# Reading a nanobody interface on a YdhG-like protein, one variant at a time

The surface this nanobody covers is a patch of β-strands bordered by loops, with aromatic and aliphatic side chains next to serine, threonine and exposed backbone. It belongs to a YdhG-like domain-containing protein from Betaproteobacteria. Every structure here is computed, and so is every gain, loss or tie; none is a measurement.

Target sequence: MSTAQSSASAVDEYIAAFSADVQTKLTIIRREVRALAPQAVEKISYGIPTFSMRKNIFHYAAFKTHIGLYPGAAAMEAFAAELEGYKTSKGTIQVPLSQDPPLALIRKLVLYNLEHLAGRPPSQHKK

Starting nanobody: QVQLQESGGGLVQPGGSLRLSCAASGTIFDGYFVGWYRQAPGKERELVASILDGGDTYYAESVEGRFTISRDNVKNTLYLQMNSLKPEDTAMYYCRDEEHESWGQGTQVTVSS

This is the structural model for those sequences.
Amino acid sequence: MSTAQSSASAVDEYIAAFSADVQTKLTIIRREVRALAPQAVEKISYGIPTFSMRKNIFHYAAFKTHIGLYPGAAAMEAFAAELEGYKTSKGTIQVPLSQDPPLALIRKLVLYNLEHLAGRPPSQHKK
Amino acid sequence: QVQLQESGGGLVQPGGSLRLSCAASGTIFDGYFVGWYRQAPGKERELVASILDGGDTYYAESVEGRFTISRDNVKNTLYLQMNSLKPEDTAMYYCRDEEHESWGQGTQVTVSS
């Protein structure tokens, strides 16, 4: 069990350590992000589940009273108006365990990061 | 380019304490994931402790209750307070910030009688 932290099985083990309700919420987040970034590598980074493409693009974690979402400072700044109502820090959104994960917002944050990482074709390409 | 400089290692007896420091040039740790890793001879580098953005912390099971990670945003310095040191804690210790892709030189911690 000293295998590197670069495998999806390490993320499975992380999720399995929580209660059923928390596992459900983490699994929903994981499925949503995996669908958006099917080429991303899943790993444990800094002790928490991470999606990575060339660099880390999204982390998520469960704590006693909340789930932490870590899209990074740039995505947080880009969607600041939609973050009203959440407890936030520079690169973090805290979602109380009493609430459902905000999948629509997660999609926006992750897509922002993918666009700025992968160099998506600009709209002027069609000209 | 940010350079990370680890310090504070040394030789200590079992049960002793050390405080490691990590200074960063050109970067503020506030708002970023930061962590301490260690590598013993012949083993893979492993995460020891981290501070996540927002202040939540993680500890490897082998060090929980004995080590404390902290940072001083005024001094731009990351710390690892290591208490109740064991021979198994002998390793080269490295700090890391999520924004940096390279490792520093590390600081050696040796726990032996």

Residues are numbered sequentially along each chain, without an antibody numbering scheme. Mutations are always in the binder. Each variant is built on and compared with the reference, meaning the best design so far.

## 1. Asp56→Leu

Asp56, in CDR2, packs against the target's Phe63 and hydrogen-bonds to its His66. With leucine there, the variant is far inferior by the score, and no reliable binding pose emerges. Leucine could suit a phenylalanine neighbor but cannot hydrogen-bond to histidine, so the polar contact probably matters.

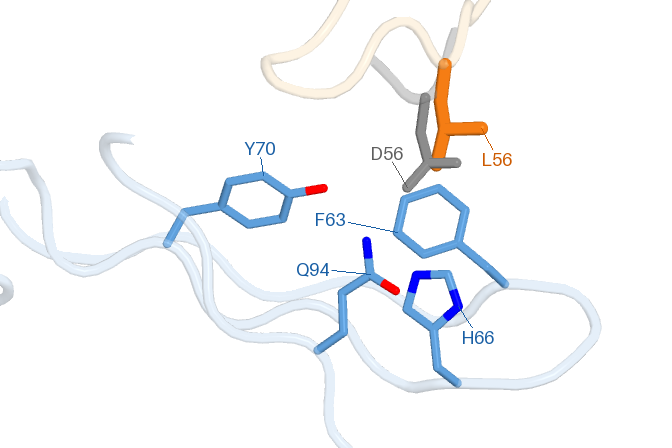
Asp56→Leu near target Phe63 and His66, with the old side chain in gray, the new one in orange and target residues in blue. Dashes in these pictures mark polar contacts in a single prediction; the text counts only contacts that most of the models share.

## 2. Gly31→Phe, Phe33→Tyr, Ser50→Thr, Asp56→His

In CDR1, Gly31 grazes target Lys90, while Phe33 nestles among target Tyr46, Ile48, His59 and Tyr70. In CDR2, Ser50 lies against Tyr46 and bonds to its backbone, and Asp56 meets Phe63 and His66.

By the score, this combination is far inferior. The complex cannot be modelled with confidence. All four replacements add bulk, so crowding is plausible, but none can be singled out.

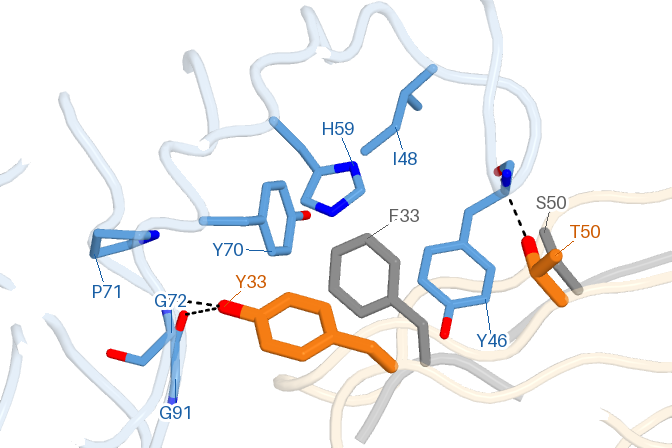
Phe33→Tyr and Ser50→Thr, with target Tyr46, Ile48, His59 and Tyr70.

## 3. Phe29→Tyr

Phe29, in CDR1, has no lasting contact with the target. The score comes out about level, and the reference stays. Tyrosine only brushes target Lys90, so its hydroxyl seems to have little to do.

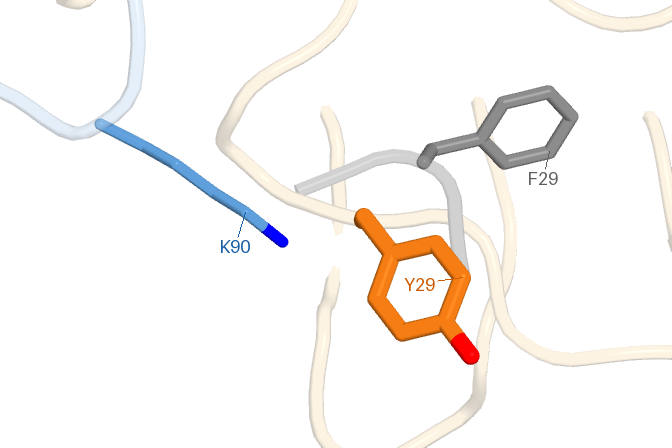
Phe29→Tyr beside target Lys90.

## 4. Val34→Ala

Val34, in CDR1, makes only glancing contact with target Tyr46. The alanine variant is superior by the score and becomes the reference.

Alanine has just as little contact, but things change elsewhere. Binder Tyr32 gains a hydrogen bond to the backbone of target Gly72 and packs on Gly91, while binder Leu52 loses touch with target Phe63. A smaller side chain may let CDR1 settle differently, which would make the benefit indirect.

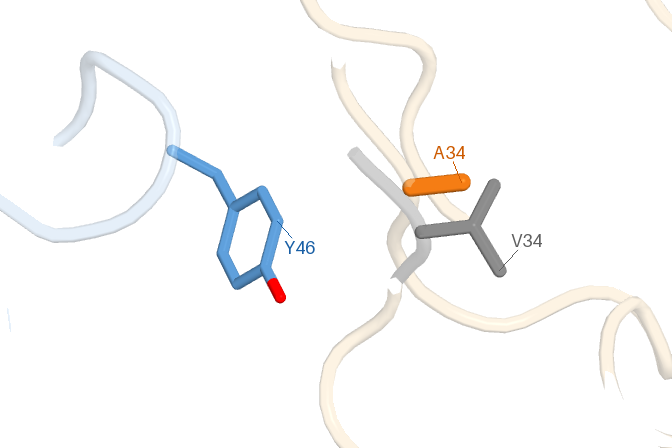
Val34→Ala near target Tyr46.

## 5. Gly54→Asp

Gly54, in CDR2, hydrogen-bonds through its backbone to target Ser89. Aspartate gives a far inferior score.

The new side chain rests on target Thr92, but the Ser89 bond disappears. So do the bonds from binder Asp53's backbone to Thr92 and from binder Tyr32 to target Gly72. This turn may need glycine's small size or its unusual backbone freedom.

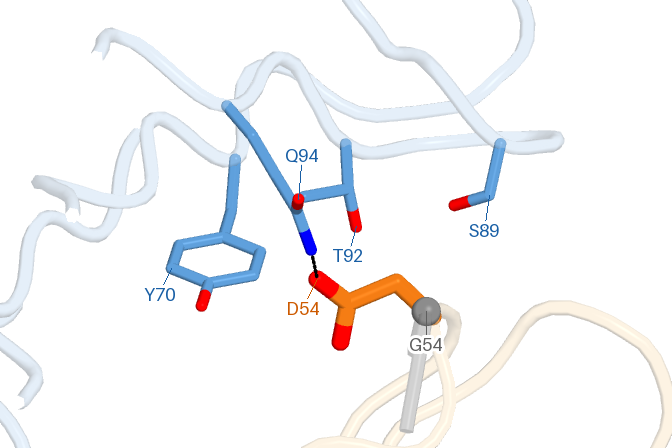
Gly54→Asp, with target Ser89 and Thr92.

## 6. Tyr32→His

Tyr32, in CDR1, lies against target Gly72 and Gly91 and bonds to the Gly72 backbone. The variant is roughly equal by the score, so tyrosine remains for now.

Histidine keeps no regular contact, and binder Glu98 also loses its bond to target Asn56. These interactions appear dispensable, which makes Tyr32's contacts a doubtful explanation for the gain from Val34→Ala.

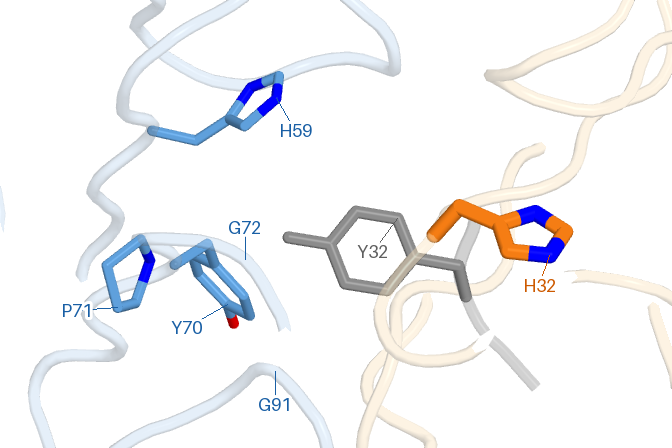
Tyr32→His near target Gly72 and Gly91.

## 7. Leu52→Arg

Leu52, in CDR2, packs against target Ile48 and Tyr70. Here the score marks arginine as far inferior.

Arg52 only skims Tyr70. Binder Asp30 gains a salt bridge to target Lys90 and binder Asp53 bonds to that lysine's backbone, but Asp53's own backbone bond to target Thr92 goes, as do binder Tyr32's contacts with target Gly72 and Gly91. A long, charged side chain likely fits this hydrophobic spot poorly, and the new polar contacts do not compensate.

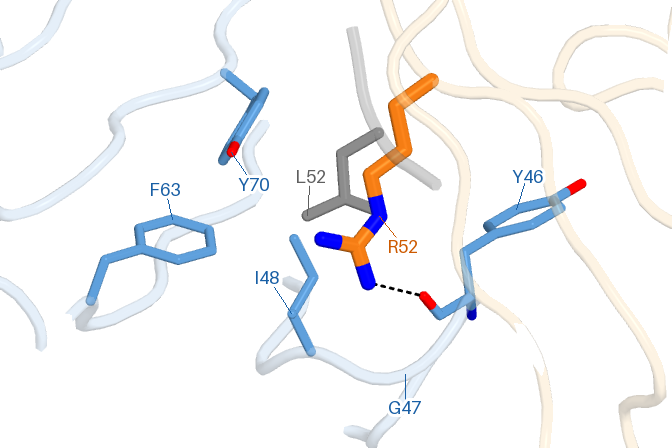
Leu52→Arg, with target Ile48, Phe63 and Tyr70.

## 8. Ile28→Thr, Tyr32→Asn, Glu98→Lys, His100→Thr

Ile28 in CDR1 and His100 in CDR3 have no persistent target contacts, while Tyr32 meets target Gly72 and Gly91. Glu98, in CDR3, packs on target Tyr46, bonds to it through the backbone and also bonds to target Asn56.

Together these mutations prove superior by the score, and all four pass into the new reference. Thr28, Asn32 and Thr100 make no steady contact. Lys98 keeps both Tyr46 interactions and trades the Asn56 bond for packing on target His59. Its long methylene chain may suit these rings, though the credit belongs to the set as a whole.

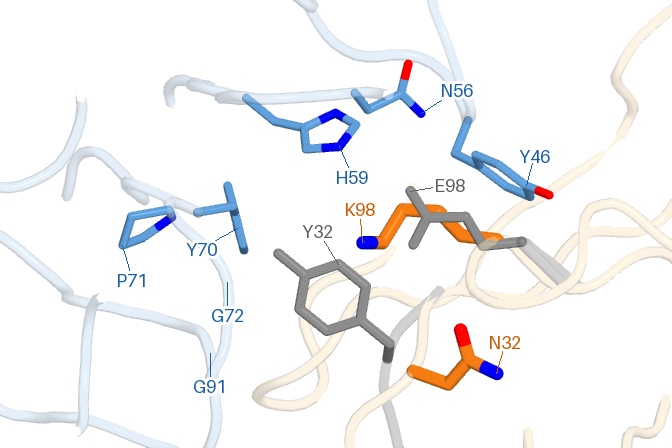
Glu98→Lys and Tyr32→Asn, with target Tyr46, Asn56, His59, Gly72 and Gly91.

## 9. Asp53→Tyr

Asp53, in CDR2, hydrogen-bonds to target Ser89 and Thr92 and to the backbones of Gly91 and Thr92. It also packs on Gly91, and its own backbone bonds to Thr92.

The result is far inferior by the score. Tyrosine keeps only the Gly91 packing. A compact carboxylate can accept several hydrogen bonds at once, which a bulky ring with one hydroxyl probably cannot reproduce here.

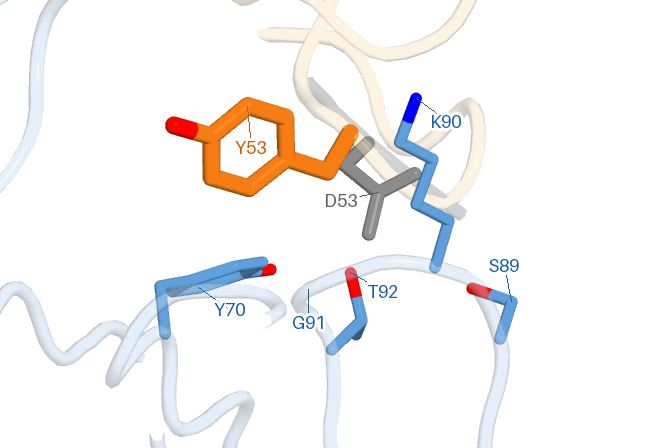
Asp53→Tyr against target Ser89, Gly91 and Thr92.

## 10. Gly35→Leu, Asp53→Tyr, Tyr58→Phe, Asp97→Val

Gly35 in CDR1 brushes target Tyr46, and Asp97 in CDR3 bonds to that tyrosine through its backbone. Asp53 holds the target's Ser89–Thr92 segment, and Tyr58 in CDR2 rests on target Gly47. This set scores as far inferior to the reference.

Leu35 packs on Tyr46, Phe58 stays on Gly47 and Val97 loses contact. Tyr53 touches target Tyr70 and Gly91 but keeps only its backbone bond to Thr92. Asp53→Tyr is costly even alone, so little can be concluded about the other three.

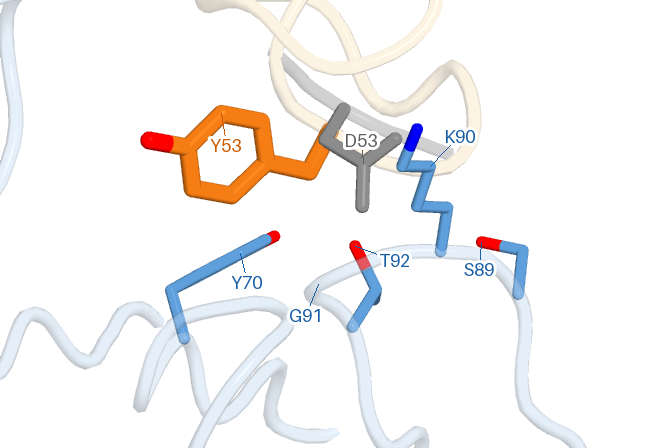
Asp53→Tyr with target Tyr70, Gly91 and Thr92.

## 11. Ser50→Ala, Asp56→Tyr, Arg96→Gly, Lys98→Arg

Ser50 and Lys98 both pack on and bond to target Tyr46, and Lys98 also reaches His59. Arg96, in CDR3, grazes Tyr46, while Asp56 contacts target Phe63 and His66. The score is far inferior.

The binder shifts position. Ala50 and Gly96 lose contact, Arg98 hardly meets Tyr46, and Tyr56 keeps Phe63 without the His66 bond. Binder Asp53 also loses several bonds. Loosening the hold on Tyr46 and His66 together may be what moves the binder.

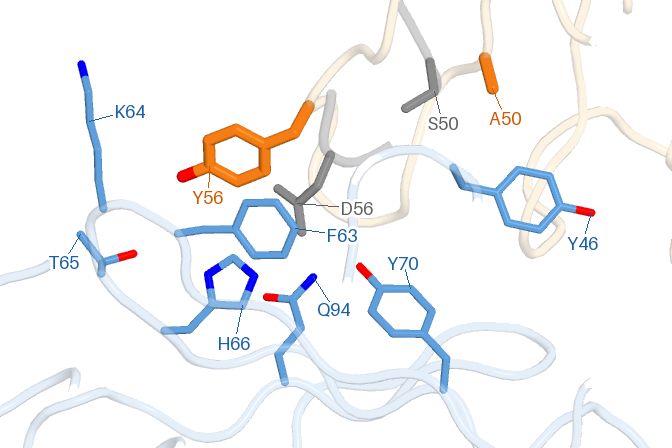
Asp56→Tyr and Ser50→Ala, with target Tyr46, Phe63 and His66.

## 12. Phe33→His, Ala34→Met, Asp56→Met, Lys98→Tyr

Phe33 sits among target Tyr46, Ile48, His59 and Tyr70, and Ala34 lightly touches Tyr46. Asp56 meets target Phe63 and His66, and Lys98 meets Tyr46 and His59.

The variant is far inferior by the score, with no dependable pose to inspect. A more polar ring at 33 and the missing carboxylate at 56 are both plausible causes.

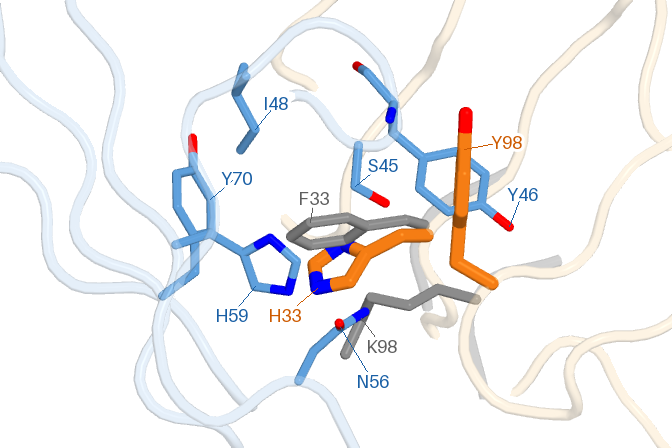
Phe33→His and Lys98→Tyr, with the variant laid onto the earlier design's pose near target Tyr46, Ile48, His59 and Tyr70.

## 13. Phe33→Leu, Asp53→Glu, Arg96→Asp, Lys98→Phe

Phe33 fills the cluster around target Tyr46 and His59, where Lys98 also packs and Arg96 lies at the fringe. Asp53 bonds to the target's Ser89–Thr92 segment. Judged by the score, the four mutations give a far inferior design.

In a shifted pose, Leu33 keeps all of phenylalanine's partners, Phe98 packs on target His59 and Gly72, and Asp96 gains a salt bridge to target Lys127. Glu53, however, merely rests on Thr92, and binder Asp56 loses its bond to target His66. The lost CDR2 bonds may outweigh the additions.

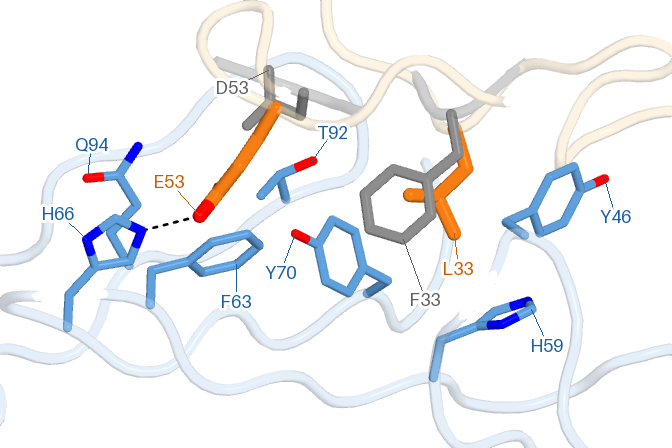
Asp53→Glu and Phe33→Leu, with the old binder laid onto the new pose near target Tyr46, His59, Tyr70 and Thr92.

## 14. Phe33→Thr

Phe33 spans target Tyr46, Ile48, His59 and Tyr70. Threonine in its place is far inferior by the score. Only the Tyr46 contact survives, suggesting that a short side chain leaves this largely aromatic hollow underfilled.

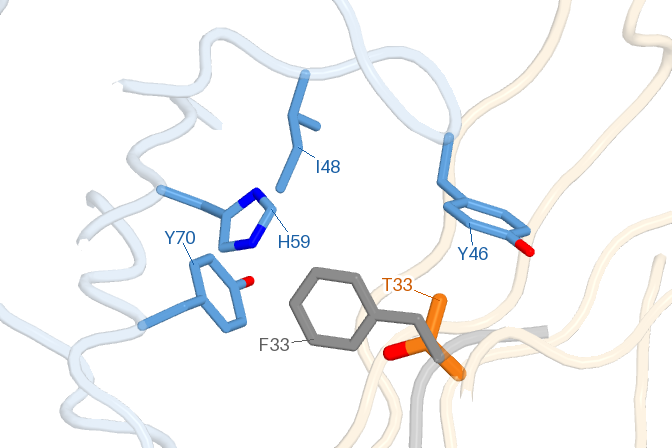
Phe33→Thr among target Tyr46, Ile48, His59 and Tyr70.

## 15. Ala34→Ser, Gly35→Arg, Asp97→Asn, Glu101→Asp

Ala34 and Gly35 skim target Tyr46, and Asp97's backbone bonds to it. Glu101, in CDR3, just reaches target Asn56.

A far inferior score follows, and the binder's placement is uncertain. Glycine to arginine is much the largest change and could crowd Tyr46, but it is not tested alone.

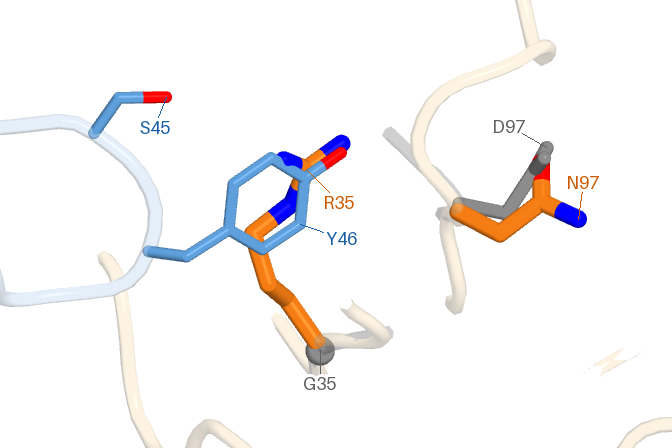
Gly35→Arg and Asp97→Asn, with the variant laid onto the earlier design's pose near target Ser45 and Tyr46.

## 16. Phe33→Leu, Ser50→Thr, Asp56→Tyr, Glu101→Asp

Phe33 packs on target Tyr46, Ile48, His59 and Tyr70, and Ser50 bonds to the Tyr46 backbone. Asp56 contacts target Phe63 and His66, while Glu101 grazes target Asn56. The score puts this variant down as far inferior.

Leu33 and Thr50 retain their partners, and Asp101 gains bonds to Tyr46 and Asn56. Yet the pose moves, Tyr56 lacks the His66 bond, and binder Asp53 loses bonds to target Ser89 and Gly91. Mild-looking mutations may together pull CDR2 out of register.

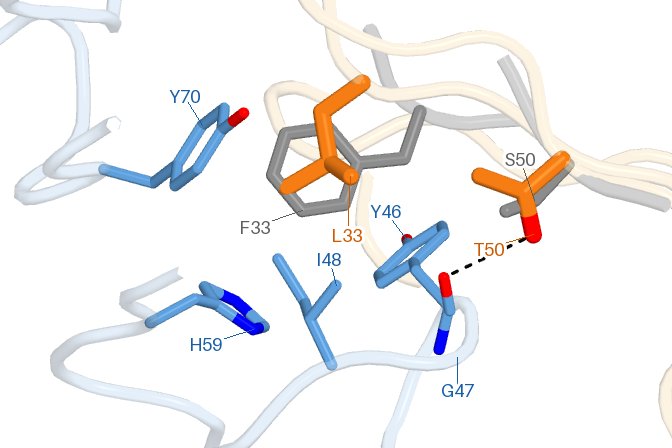
Phe33→Leu and Ser50→Thr, with target Tyr46, Ile48, His59 and Tyr70.

## 17. Phe33→Lys

Phe33 contacts three target rings, Tyr46, His59 and Tyr70, plus Ile48. By the score, lysine is far inferior.

It reaches the rings but misses Ile48. Binder Asp53 loses three hydrogen bonds, though binder Gly54 gains one to target Thr92. Length alone seems insufficient: a flexible, charged chain probably cannot seat the binder as a flat, nonpolar ring does.

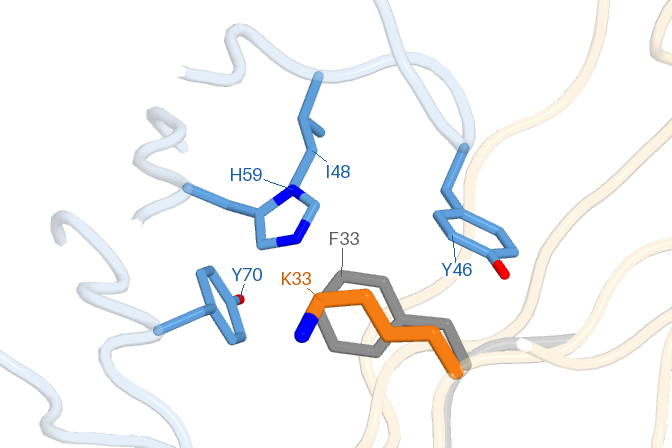
Phe33→Lys among target Tyr46, Ile48, His59 and Tyr70.

## 18. Gly54→Ser

Gly54's backbone bonds to target Ser89. The serine variant is inferior by the score, though less severely than the aspartate one.

Like aspartate, serine rests on target Thr92 and costs both the Ser89 bond and binder Asp53's backbone bond to Thr92. Since even a small, neutral side chain does this, charge is unlikely to be the whole explanation.

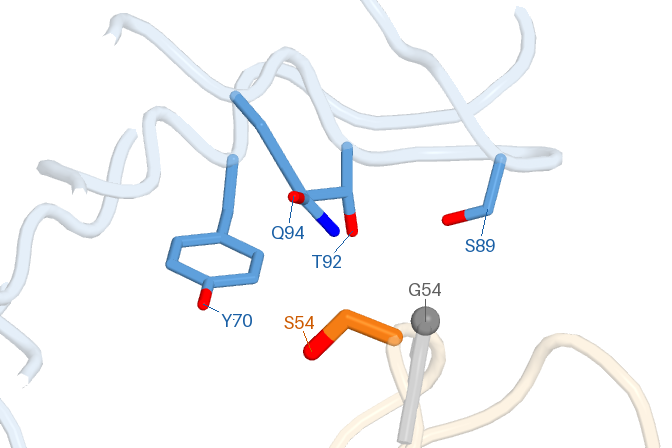
Gly54→Ser, with target Ser89 and Thr92.

## 19. Asp53→Glu, Gly54→Ser, Asp56→Tyr, Tyr58→Thr

All four positions lie in CDR2. Asp53 and Gly54 bond to the target's Ser89–Thr92 segment, Asp56 meets target Phe63 and His66, and Tyr58 rests on target Gly47. The combination comes out far inferior by the score.

Glu53 packs on target Tyr70 and Thr92 but bonds only to Thr92, and Ser54 loses contact. Tyr56 keeps just Phe63, while Thr58 stays on Gly47. The thinned hydrogen-bond network is the likely cause, with the individual shares unknown.

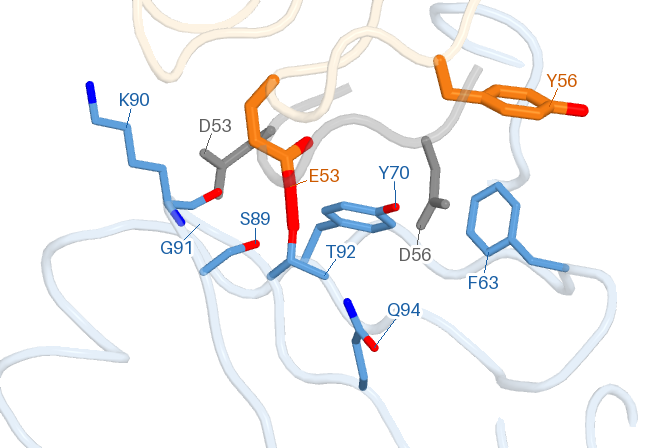
Asp53→Glu and Asp56→Tyr, with target Phe63, Tyr70, Ser89 and Thr92.

## What this target asks of a binder

The best design is variant 8, which carries Val34→Ala along with Ile28→Thr, Tyr32→Asn, Glu98→Lys and His100→Thr. It is far superior to the starting nanobody by the score, and its interface is predicted with confidence.

Final sequence: QVQLQESGGGLVQPGGSLRLSCAASGTTFDGNFAGWYRQAPGKERELVASILDGGDTYYAESVEGRFTISRDNVKNTLYLQMNSLKPEDTAMYYCRDKETESWGQGTQVTVSS

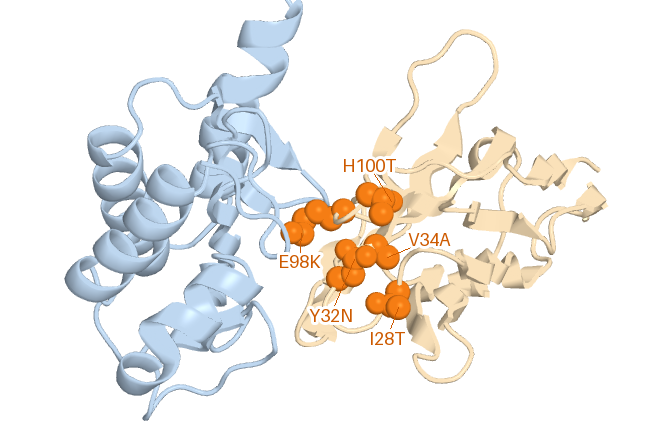
The whole final complex, with the target in pale blue, the binder in pale orange and side chains that differ from the start as orange spheres.

The predictions favor a hydrophobic center. Binder Phe33 fills the space among target Tyr46, Ile48, His59 and Tyr70, with binder Leu52 alongside on Ile48 and Tyr70. Tyr46 is further surrounded by the binder's framework Leu47, Ser50, and the backbones of Asp97 and Lys98. Alanine is preferred to valine at binder position 34, and Lys98 is supported only as part of a group.

Beside that center, they favor short, precisely placed polar groups: binder Asp53 facing target Ser89, Gly91 and Thr92, glycine at binder position 54, and binder Asp56 facing target His66. Binder positions 29 and 32 look more forgiving.

The changes they disfavor are a small or charged residue at 33, arginine at 52, a side chain at 54, and replacing either CDR2 aspartate with something bulkier. In these models, new contacts at the rim, even salt bridges, do not make up for disturbing that core.